A phenylalanine in a loop of the target, a DUF285 domain-containing protein from Phocaeicola, lay amid the largely nonpolar site addressed by this 125-residue nanobody. All structures and binding effects described here were computed, and none was measured.

Target sequence: MSKLYKPGSLKELRELVNNETVCLGDIDTSLITDMSWLFCDSKRTDFDGLETWDTSHVTTMERMFLRAKYFNHPIGNWDVSSVTNMECIFCGCSNFISR

Starting nanobody: EVQLVESGGGLVQPGGSLRLSCAASGFTINDYAIAWFRQAPGKEREGVSGIVVSVGFKYYADSVKGRFTISSDNAKNTVYLQMNSLRPEDTAVYYCARSDPYDGGYLSTSAIDYWGKGTLVTVSS

Backbone model:
């Protein structure tokens, strides 16, 4: 079964993740190679569906969750074998964990 | 007192498997990144694999992708490295290491604030 959205660029992906009506699990990320800064300063508290993203072609996740205060969602199944830049992917998330 | 205690090292034939354990005390692994490094004789210590435990984010050196699997068990406060298809070049002392998950120094020794004492893995040809 196909997902509802298939963005071809980081710009399109960012527009989808910032749209309140779009469920993250409905996004097919298989064309995306750059996820840098995607959730920077995000105020999202619900990341359901993020675990289903295809990250196998992603080459950078630089600052992907920079200061995403509420990010604490399981992403252990992500294939990050193509990622060469993870600089500060979770910088600033520690405030959320400190409760 | 922070401690990281590695176990599971030993002698194994090429193509064999070993499972390393890193038992942590003095802190909860869920608040940190835990990584494995290795050092062969005469070589620099190099990153092997790591995990940001709270979110399960895992990363691997290119030389071990597809052969090694990192995992964690919060209830036991322990991180594991399953090493399959072992080769003579995997022979090294393996160290468990702790770092701040939020500084982004994955597989870099400069990001490590605590080291275990290491466990020897020997893959004999």
């Amino acid at each position: 079964m196909s997902k509802l959205y298939k963005p071809g660029s980081l710009k399109e992906l960012r527009e989808l993740v910032n749209n309140e009506t779009v469920c993250l699990g409905d996004i097919d990320t298989s064309l995306i190679t750059d996820m840098s800064w995607l959730f920077c300063d995000s105020k999202r508290t619900d990341f359901d569906g993020l675990e289903t993203w295809d990250t196998s072609h992603v080459t950078t996740m630089e600052r992907m969750f920079l200061r995403a205060k509420y990010f604490n969602h399981p992403i252990g199944n992500w294939d990050v074998s193509s990622v060469t830049n993870m600089e500060c992917i979770f910088c600033g998330c520690s405030n959320f964990i400190s409760r | 007192e922070v401690q990281l205690v590695e176990s599971g090292g030993g002698l194994v034939q090429p193509g064999g498997s070993l499972r390393l354990s890193c038992a942590a005390s003095g802190f909860t692994i869920n608040d940190y990144a835990i990584a494995w490094f290795r050092q062969a004789p005469g070589k620099e210590r190099e990153g092997v694999s790591g995990i940001v435990v709270s979110v399960g984010f895992k990363y691997y050196a290119d030389s071990v992708k597809g052969r090694f699997t990192i995992s964690s068990d919060n209830a036991k406060n322990t991180v594991y490295l399953q090493m399959n298809s072992l080769r003579p070049e995997d022979t090294a002392v393996y160290y468990c290491a702790r770092s701040d998950p939020y500084d982004g120094g994955y597989l870099s020794t400069s990001a490590i604030d605590y080291w275990g004492k290491g466990t020897l893995v020997t893959v004999s040809s």

Residues are numbered sequentially along each chain, not by an antibody scheme. That target phenylalanine, Phe90, was contacted by the binder's Val52 and Phe57 in CDR2 and Tyr102 in CDR3. The binder's Tyr59 and Tyr106 lay against target Met86, and its framework Lys65 hydrogen-bonded to the backbone of target Ser81. All substitutions were made in the binder.

## Mutant 1: V55A

Introducing V55A greatly decreased the predicted affinity. In CDR2, Val55 had packed against target Asn72, His73 and Ile75, while its backbone hydrogen-bonded to those of Ile75 and Gly76. The mutant could not be placed reliably on the target. Alanine retains the same backbone groups, so the valine side chain probably helped seat this loop.

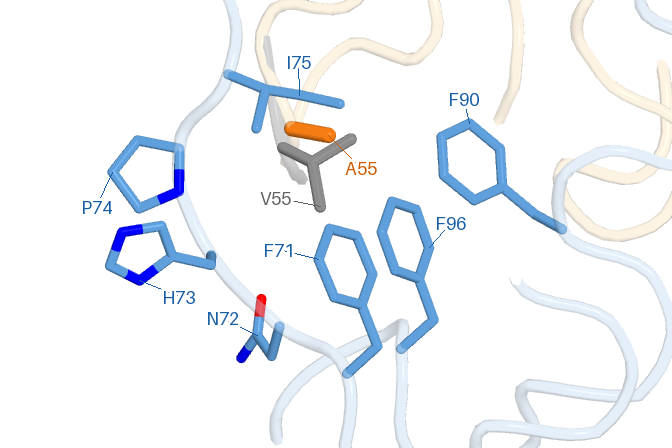
V55A near target Asn72, His73 and Ile75, with the old side chain gray, the new one orange and target residues blue. Here and below, any dashes link polar atoms that lie close in one sampled model; a bond that most other predictions lack is treated as absent in the text.

## Mutant 2: F57Q+P101I

Bearing F57Q+P101I, the binder was predicted to bind far less strongly, and no dependable complex emerged. Phe57 had filled a hydrophobic patch formed by target Ile75, Val80, Met86, Ile89 and Phe90, whereas Pro101 in CDR3 had only grazed Phe90. Polar glutamine seemed ill suited to that patch, although the two effects could not be separated.

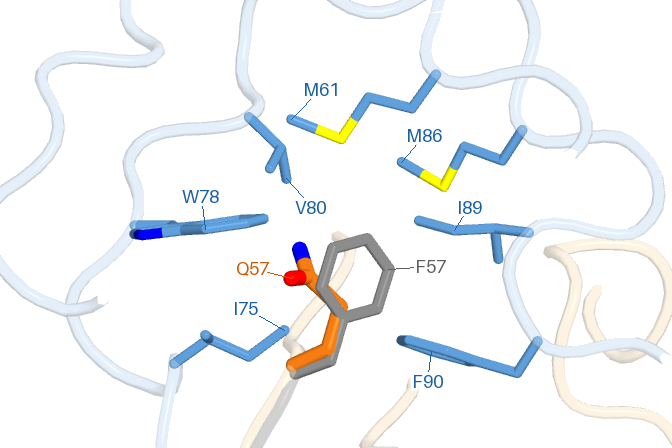
F57Q, overlaid on the earlier pose, among target Ile75, Val80, Met86, Ile89 and Phe90.

## Mutant 3: G56Y+Y102W+Y106H

The modelled interface of G56Y+Y102W+Y106H was worse than that of the best design so far. Gly56 in CDR2 had skimmed target Ile75 and Gly76, Tyr102 had rested on Phe90, Cys93 and Ser94, and Tyr106 on Met86 and Ile89. Added bulk at position 56 or 102 may have interfered, but the mutant's placement was too uncertain to tell.

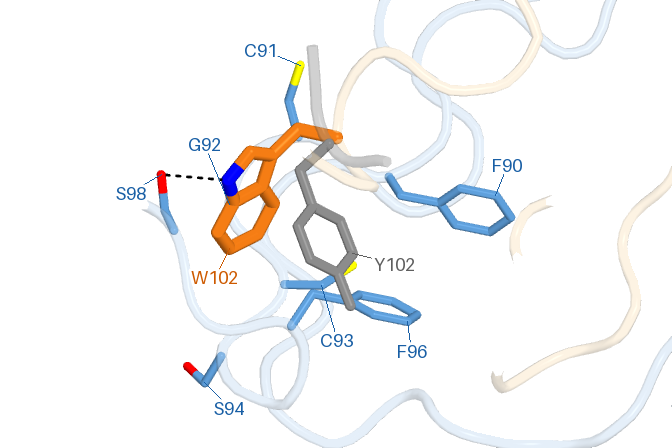
Y102W beside target Phe90, Cys93, Ser94 and Phe96.

## Mutant 4: V52Y+G56S

Swapped into the starting design, V52Y+G56S impaired predicted binding. Tyr52 kept the valine's contact with target Phe90 and also reached Phe96, while Ser56 only brushed Gly76. Elsewhere, the binder's Tyr106 lost its packing against Ile89. The added aromatic contact thus brought no net benefit, perhaps because the larger side chains disturbed the fit of CDR2.

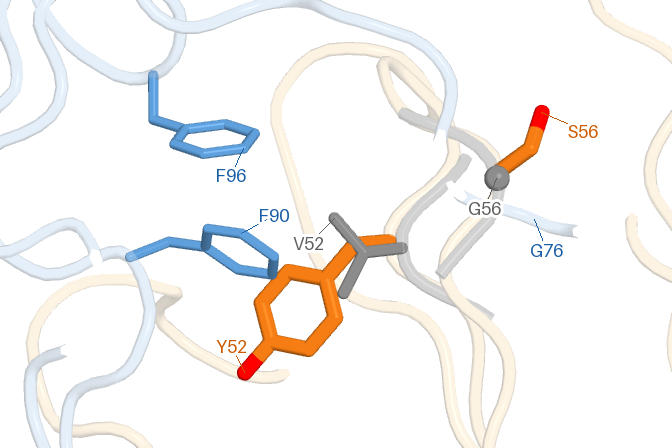
V52Y+G56S near target Gly76, Phe90 and Phe96.

## Mutant 5: V55W+Y102R

Once V55W+Y102R was made, the computed interaction was severely undermined, leaving no credible binding mode. Tryptophan may have been too large for the space Val55 occupied beside target His73 and Ile75. Charged arginine may also have been a poor replacement for the Tyr102 ring against Phe90 and Cys93.

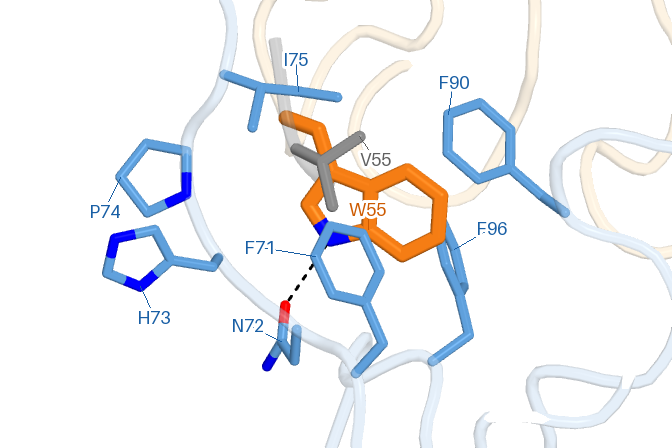
V55W next to target Asn72, His73, Ile75 and Phe96.

## Mutant 6: F57V+Y102W

Introducing F57V+Y102W sharply lowered the expected affinity, and the binder's position became unresolved. Both original rings had packed against target Phe90. Valine was probably too short to span the patch from Ile75 to Ile89 as Phe57 had, while the contribution of tryptophan remained unknown.

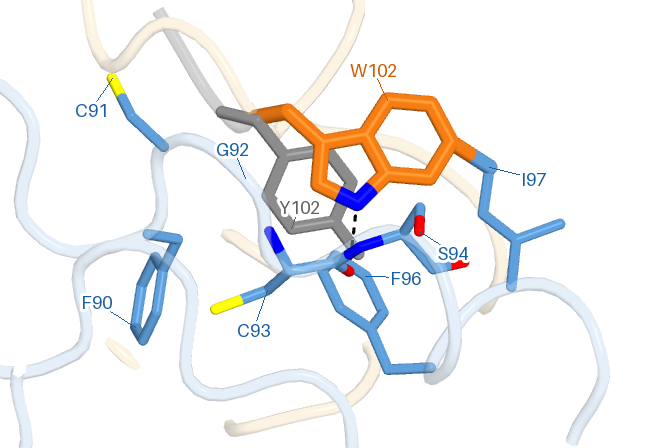
Y102W alongside target Phe90, Cys93, Phe96 and Ile97.

## Mutant 7: F57H+Y102L+D103M

With F57H+Y102L+D103M, the binder was predicted to bind much more weakly and could not be positioned with confidence. Histidine put a smaller, more polar ring in the hydrophobic patch, and leucine removed the other ring on target Phe90. Either may have mattered more than replacing Asp103, a CDR3 residue only marginally in contact with target Cys91.

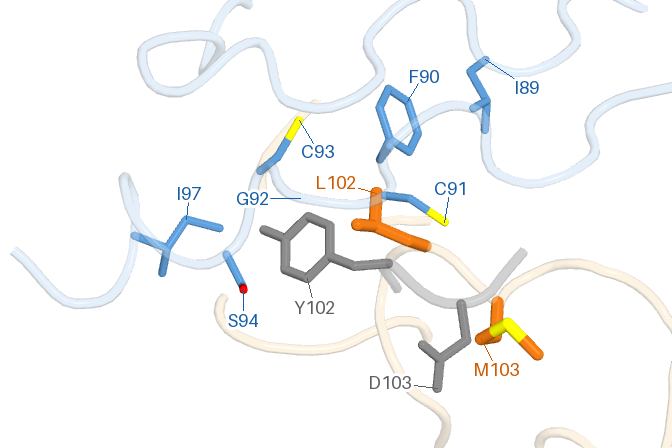
Y102L+D103M, overlaid on the earlier pose, near target Phe90, Cys91 and Cys93.

## Mutant 8: N30S+G104A+A111V

For N30S+G104A+A111V, the computed interface was better than that of the starting design, and this mutant became the best design so far. In CDR1, Ser30 lightly touched target Phe96, where asparagine had made no stable contact. In CDR3, Ala104 grazed Met86, whereas glycine had grazed Glu87 and Cys88; position 111 made no persistent contact before or after.

The clearer changes lay elsewhere. The binder's Asp31 gained packing against target Ile97, and Val52 and Val55 against Phe96, although Tyr106 lost Ile89. This suggested that the loops had settled differently, but no single substitution could be credited.

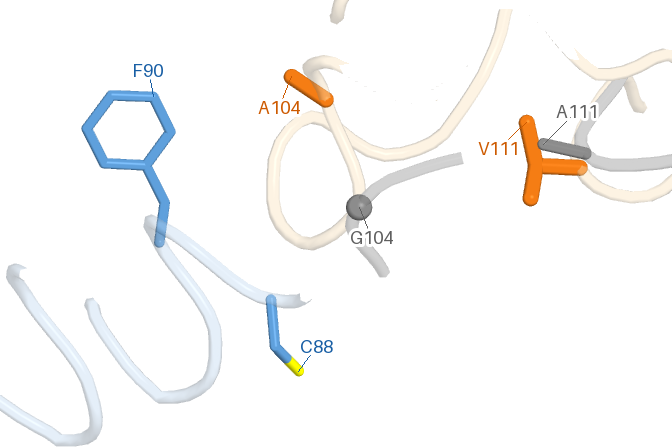
G104A+A111V, shown with target Cys88 and Phe90.

## Mutant 9: Y106H

Swapped into mutant 8, Y106H left predicted binding about the same and was not retained. Tyr106 no longer had a stable target contact, and histidine only brushed Glu87. The binder's Ala104 gained packing against Phe90 without evident benefit. Position 106 appeared peripheral in this background.

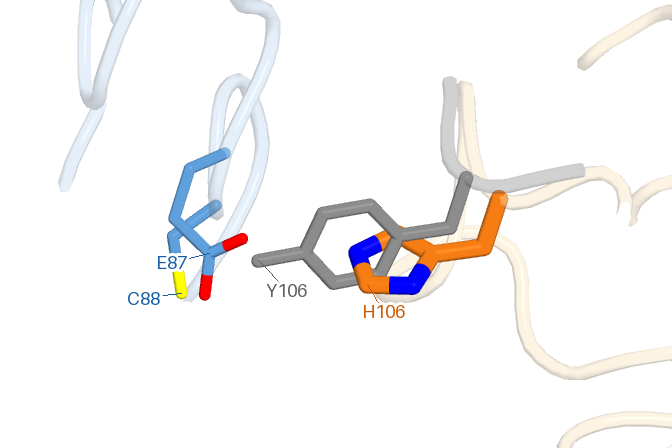
Y106H near target Glu87 and Cys88.

## Mutant 10: F57R

Once F57R was made, the predicted interaction was greatly weakened, with no reliable placement of the binder. In mutant 8, Phe57 had reached target Met61 and Trp78 as well as its original partners. This single substitution showed that the position mattered in itself, presumably because arginine exchanged a close-fitting ring for a charge in nonpolar surroundings.

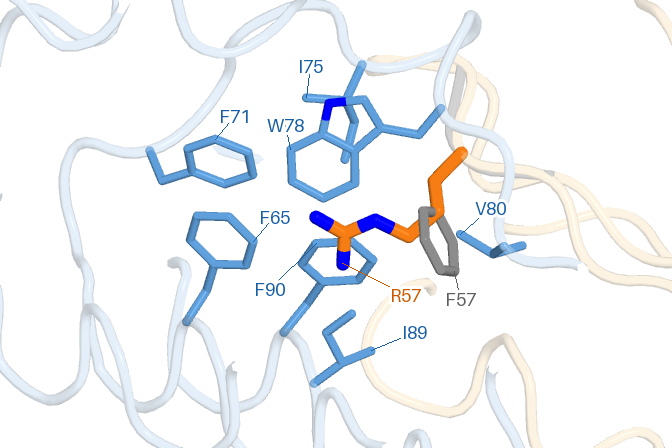
F57R, overlaid on the earlier pose, among target Ile75, Trp78, Val80, Ile89 and Phe90.

## Mutant 11: G56Y+F57Y+G105S

Introducing G56Y+F57Y+G105S caused a large drop in predicted affinity and gave no trustworthy complex. Tyr57 preserved the ring but added a hydroxyl that the hydrophobic patch may not have accommodated. Tyr56 could instead have crowded target Ile75 and Gly76. Gly105 in CDR3 had made no stable contact, though serine might have altered the loop.

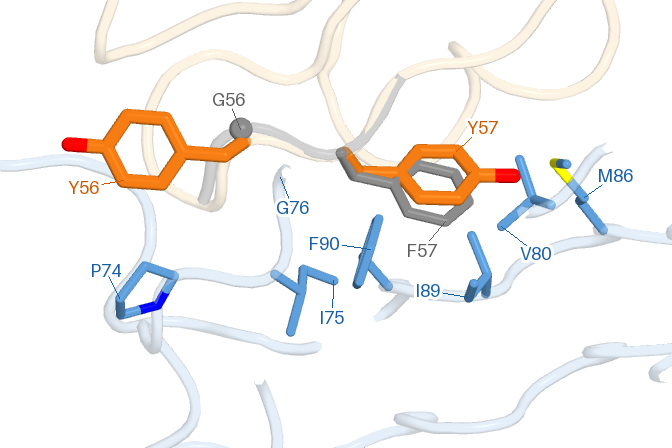
G56Y+F57Y, overlaid on the earlier pose, beside target Ile75, Gly76, Met86 and Phe90.

## Mutant 12: Y32K+F57V

Bearing Y32K+F57V, the binder was expected to bind far less strongly, and its orientation was uncertain. Tyr32 in CDR1 had not consistently touched the target. Shortening Phe57, with its extensive packing from target Met61 to Phe90, was therefore the likelier cause.

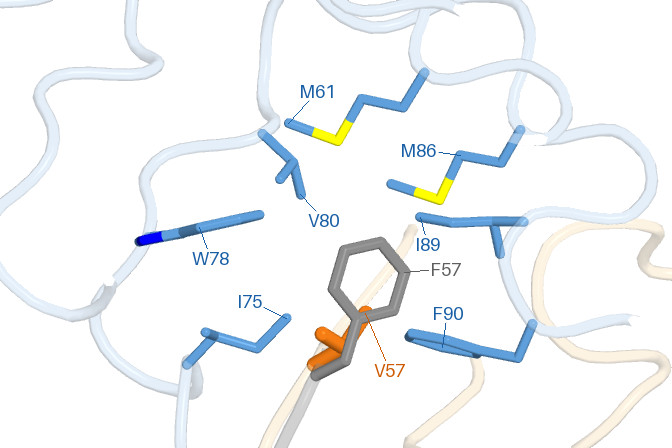
F57V facing target Met61, Ile75, Trp78, Met86 and Phe90.

## Mutant 13: D100S

The modelled interface of D100S was far better than that of mutant 8, making it the best design so far. Neither aspartate nor serine at this CDR3 position contacted the target steadily. Nearby, the binder's Tyr102 gained packing against target Cys91 while losing Phe96, and Ala104 packed against Phe90.

These shifts hardly explained so large a gain, since mutant 9 had acquired the same Ala104 contact without improving. Removing the charge may have let CDR3 adopt a more suitable shape beside the nonpolar surface.

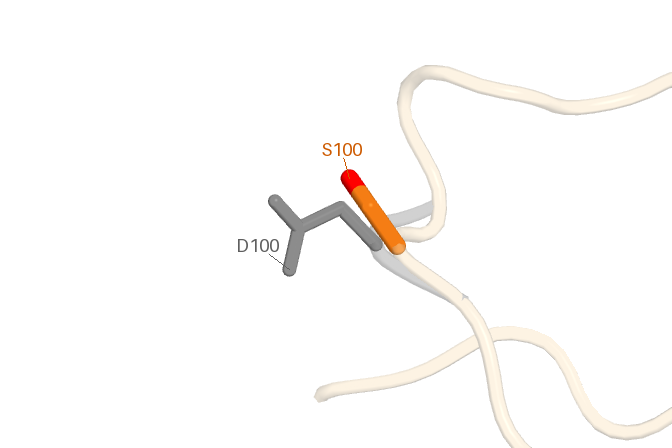
D100S, with no target residue close enough to be drawn.

## Mutant 14: D31Q+F57I+Y102W

Swapped into mutant 13, D31Q+F57I+Y102W strongly impaired predicted binding. Asp31 had packed against target Ile97 and hydrogen-bonded to the side chain and backbone of Ser98; glutamine merely grazed Phe96 and Ser98. Ile57 retained part of the hydrophobic patch but lost Trp78 and Ile89. Trp102 lay against Cys91, Gly92 and Ile97, giving up the tyrosine's packing on Phe90 and Cys93 and its hydrogen bond to the Cys93 backbone.

The binder's Val52 and Lys65 also lost packing, while Val55 and Tyr106 gained some. All three substitutions removed interactions, so the loss may have been shared.

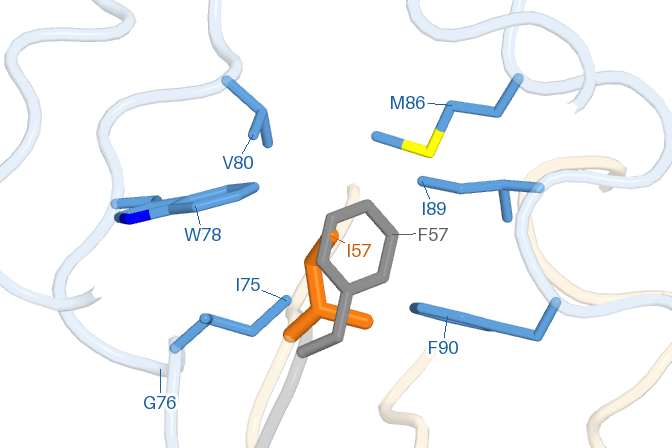
F57I among target Ile75, Trp78, Val80, Met86, Ile89 and Phe90.

## Mutant 15: F57V

Once F57V alone was made in mutant 13, the computed interaction was badly undermined, and no convincing complex remained. This isolated a substitution previously seen only in combination. Hydrophobicity was evidently not enough: covering target Ile75, Trp78, Val80, Met86, Ile89 and Phe90 probably required the reach and flat face of phenylalanine.

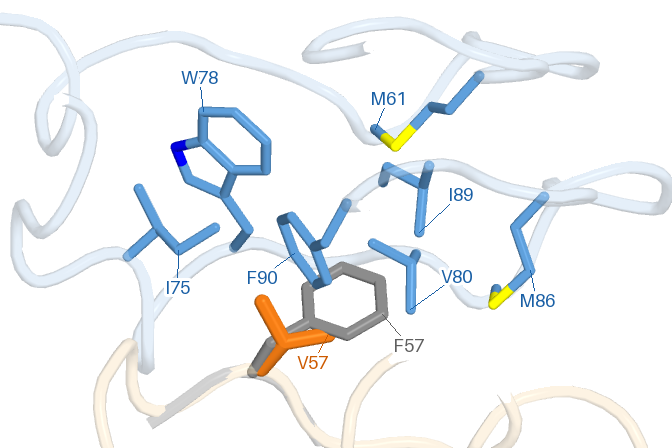
F57V, overlaid on the earlier pose, near target Ile75, Trp78, Val80, Ile89 and Phe90.

## Mutant 16: I29F+Y106R

Introducing I29F+Y106R increased the predicted affinity over mutant 13, and both substitutions were kept. Position 29 in CDR1 had no stable target contact before or after, and Arg106 made none where tyrosine had brushed Glu87. The binder's Tyr102 regained target Phe96 and lost Cys91, while Lys65 lost its packing against Ser81. These contacts did not explain the gain or assign it to either substitution.

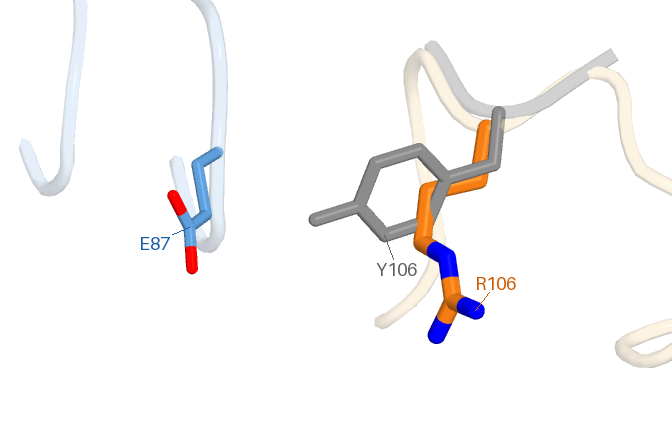
Y106R near target Glu87.

## Final design and site preferences

Mutant 16, carrying I29F+N30S+D100S+G104A+Y106R+A111V, was the best design overall. Its interface was modelled with confidence, and its predicted binding was far better than that of the starting nanobody.

Final sequence: EVQLVESGGGLVQPGGSLRLSCAASGFTFSDYAIAWFRQAPGKEREGVSGIVVSVGFKYYADSVKGRFTISSDNAKNTVYLQMNSLRPEDTAVYYCARSSPYDAGRLSTSVIDYWGKGTLVTVSS

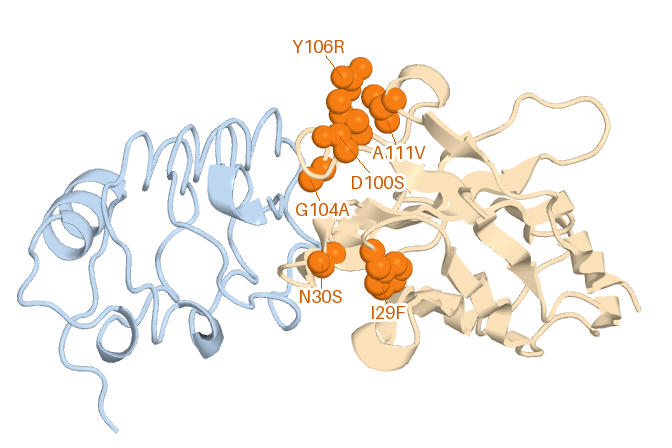
The final complex, with the target pale blue, the binder pale orange and side chains differing from the start as orange spheres.

The predictions favored phenylalanine at binder position 57, against target Ile75, Val80, Met86, Ile89 and Phe90, and valine at 55, where the backbone paired with Ile75 and Gly76. They also supported keeping Val52 against Phe90 and Phe96, Gly56 beside the paired backbone, Tyr102 on Phe90, Cys93, Phe96 and Ile97, and Asp31 hydrogen-bonded to Ser98, although these were changed only in combinations. The binder's Tyr59, Lys65, Pro101 and Ala104 completed the interface.

Predicted gains came from residues around this core with little initial target contact, most clearly serine replacing aspartate at 100, while position 106 tolerated polar side chains. The predictions argued most firmly against shortening Val55 and against shortening or charging Phe57, and more tentatively against polar groups at 57 or added bulk at 52, 55, 56 and 102.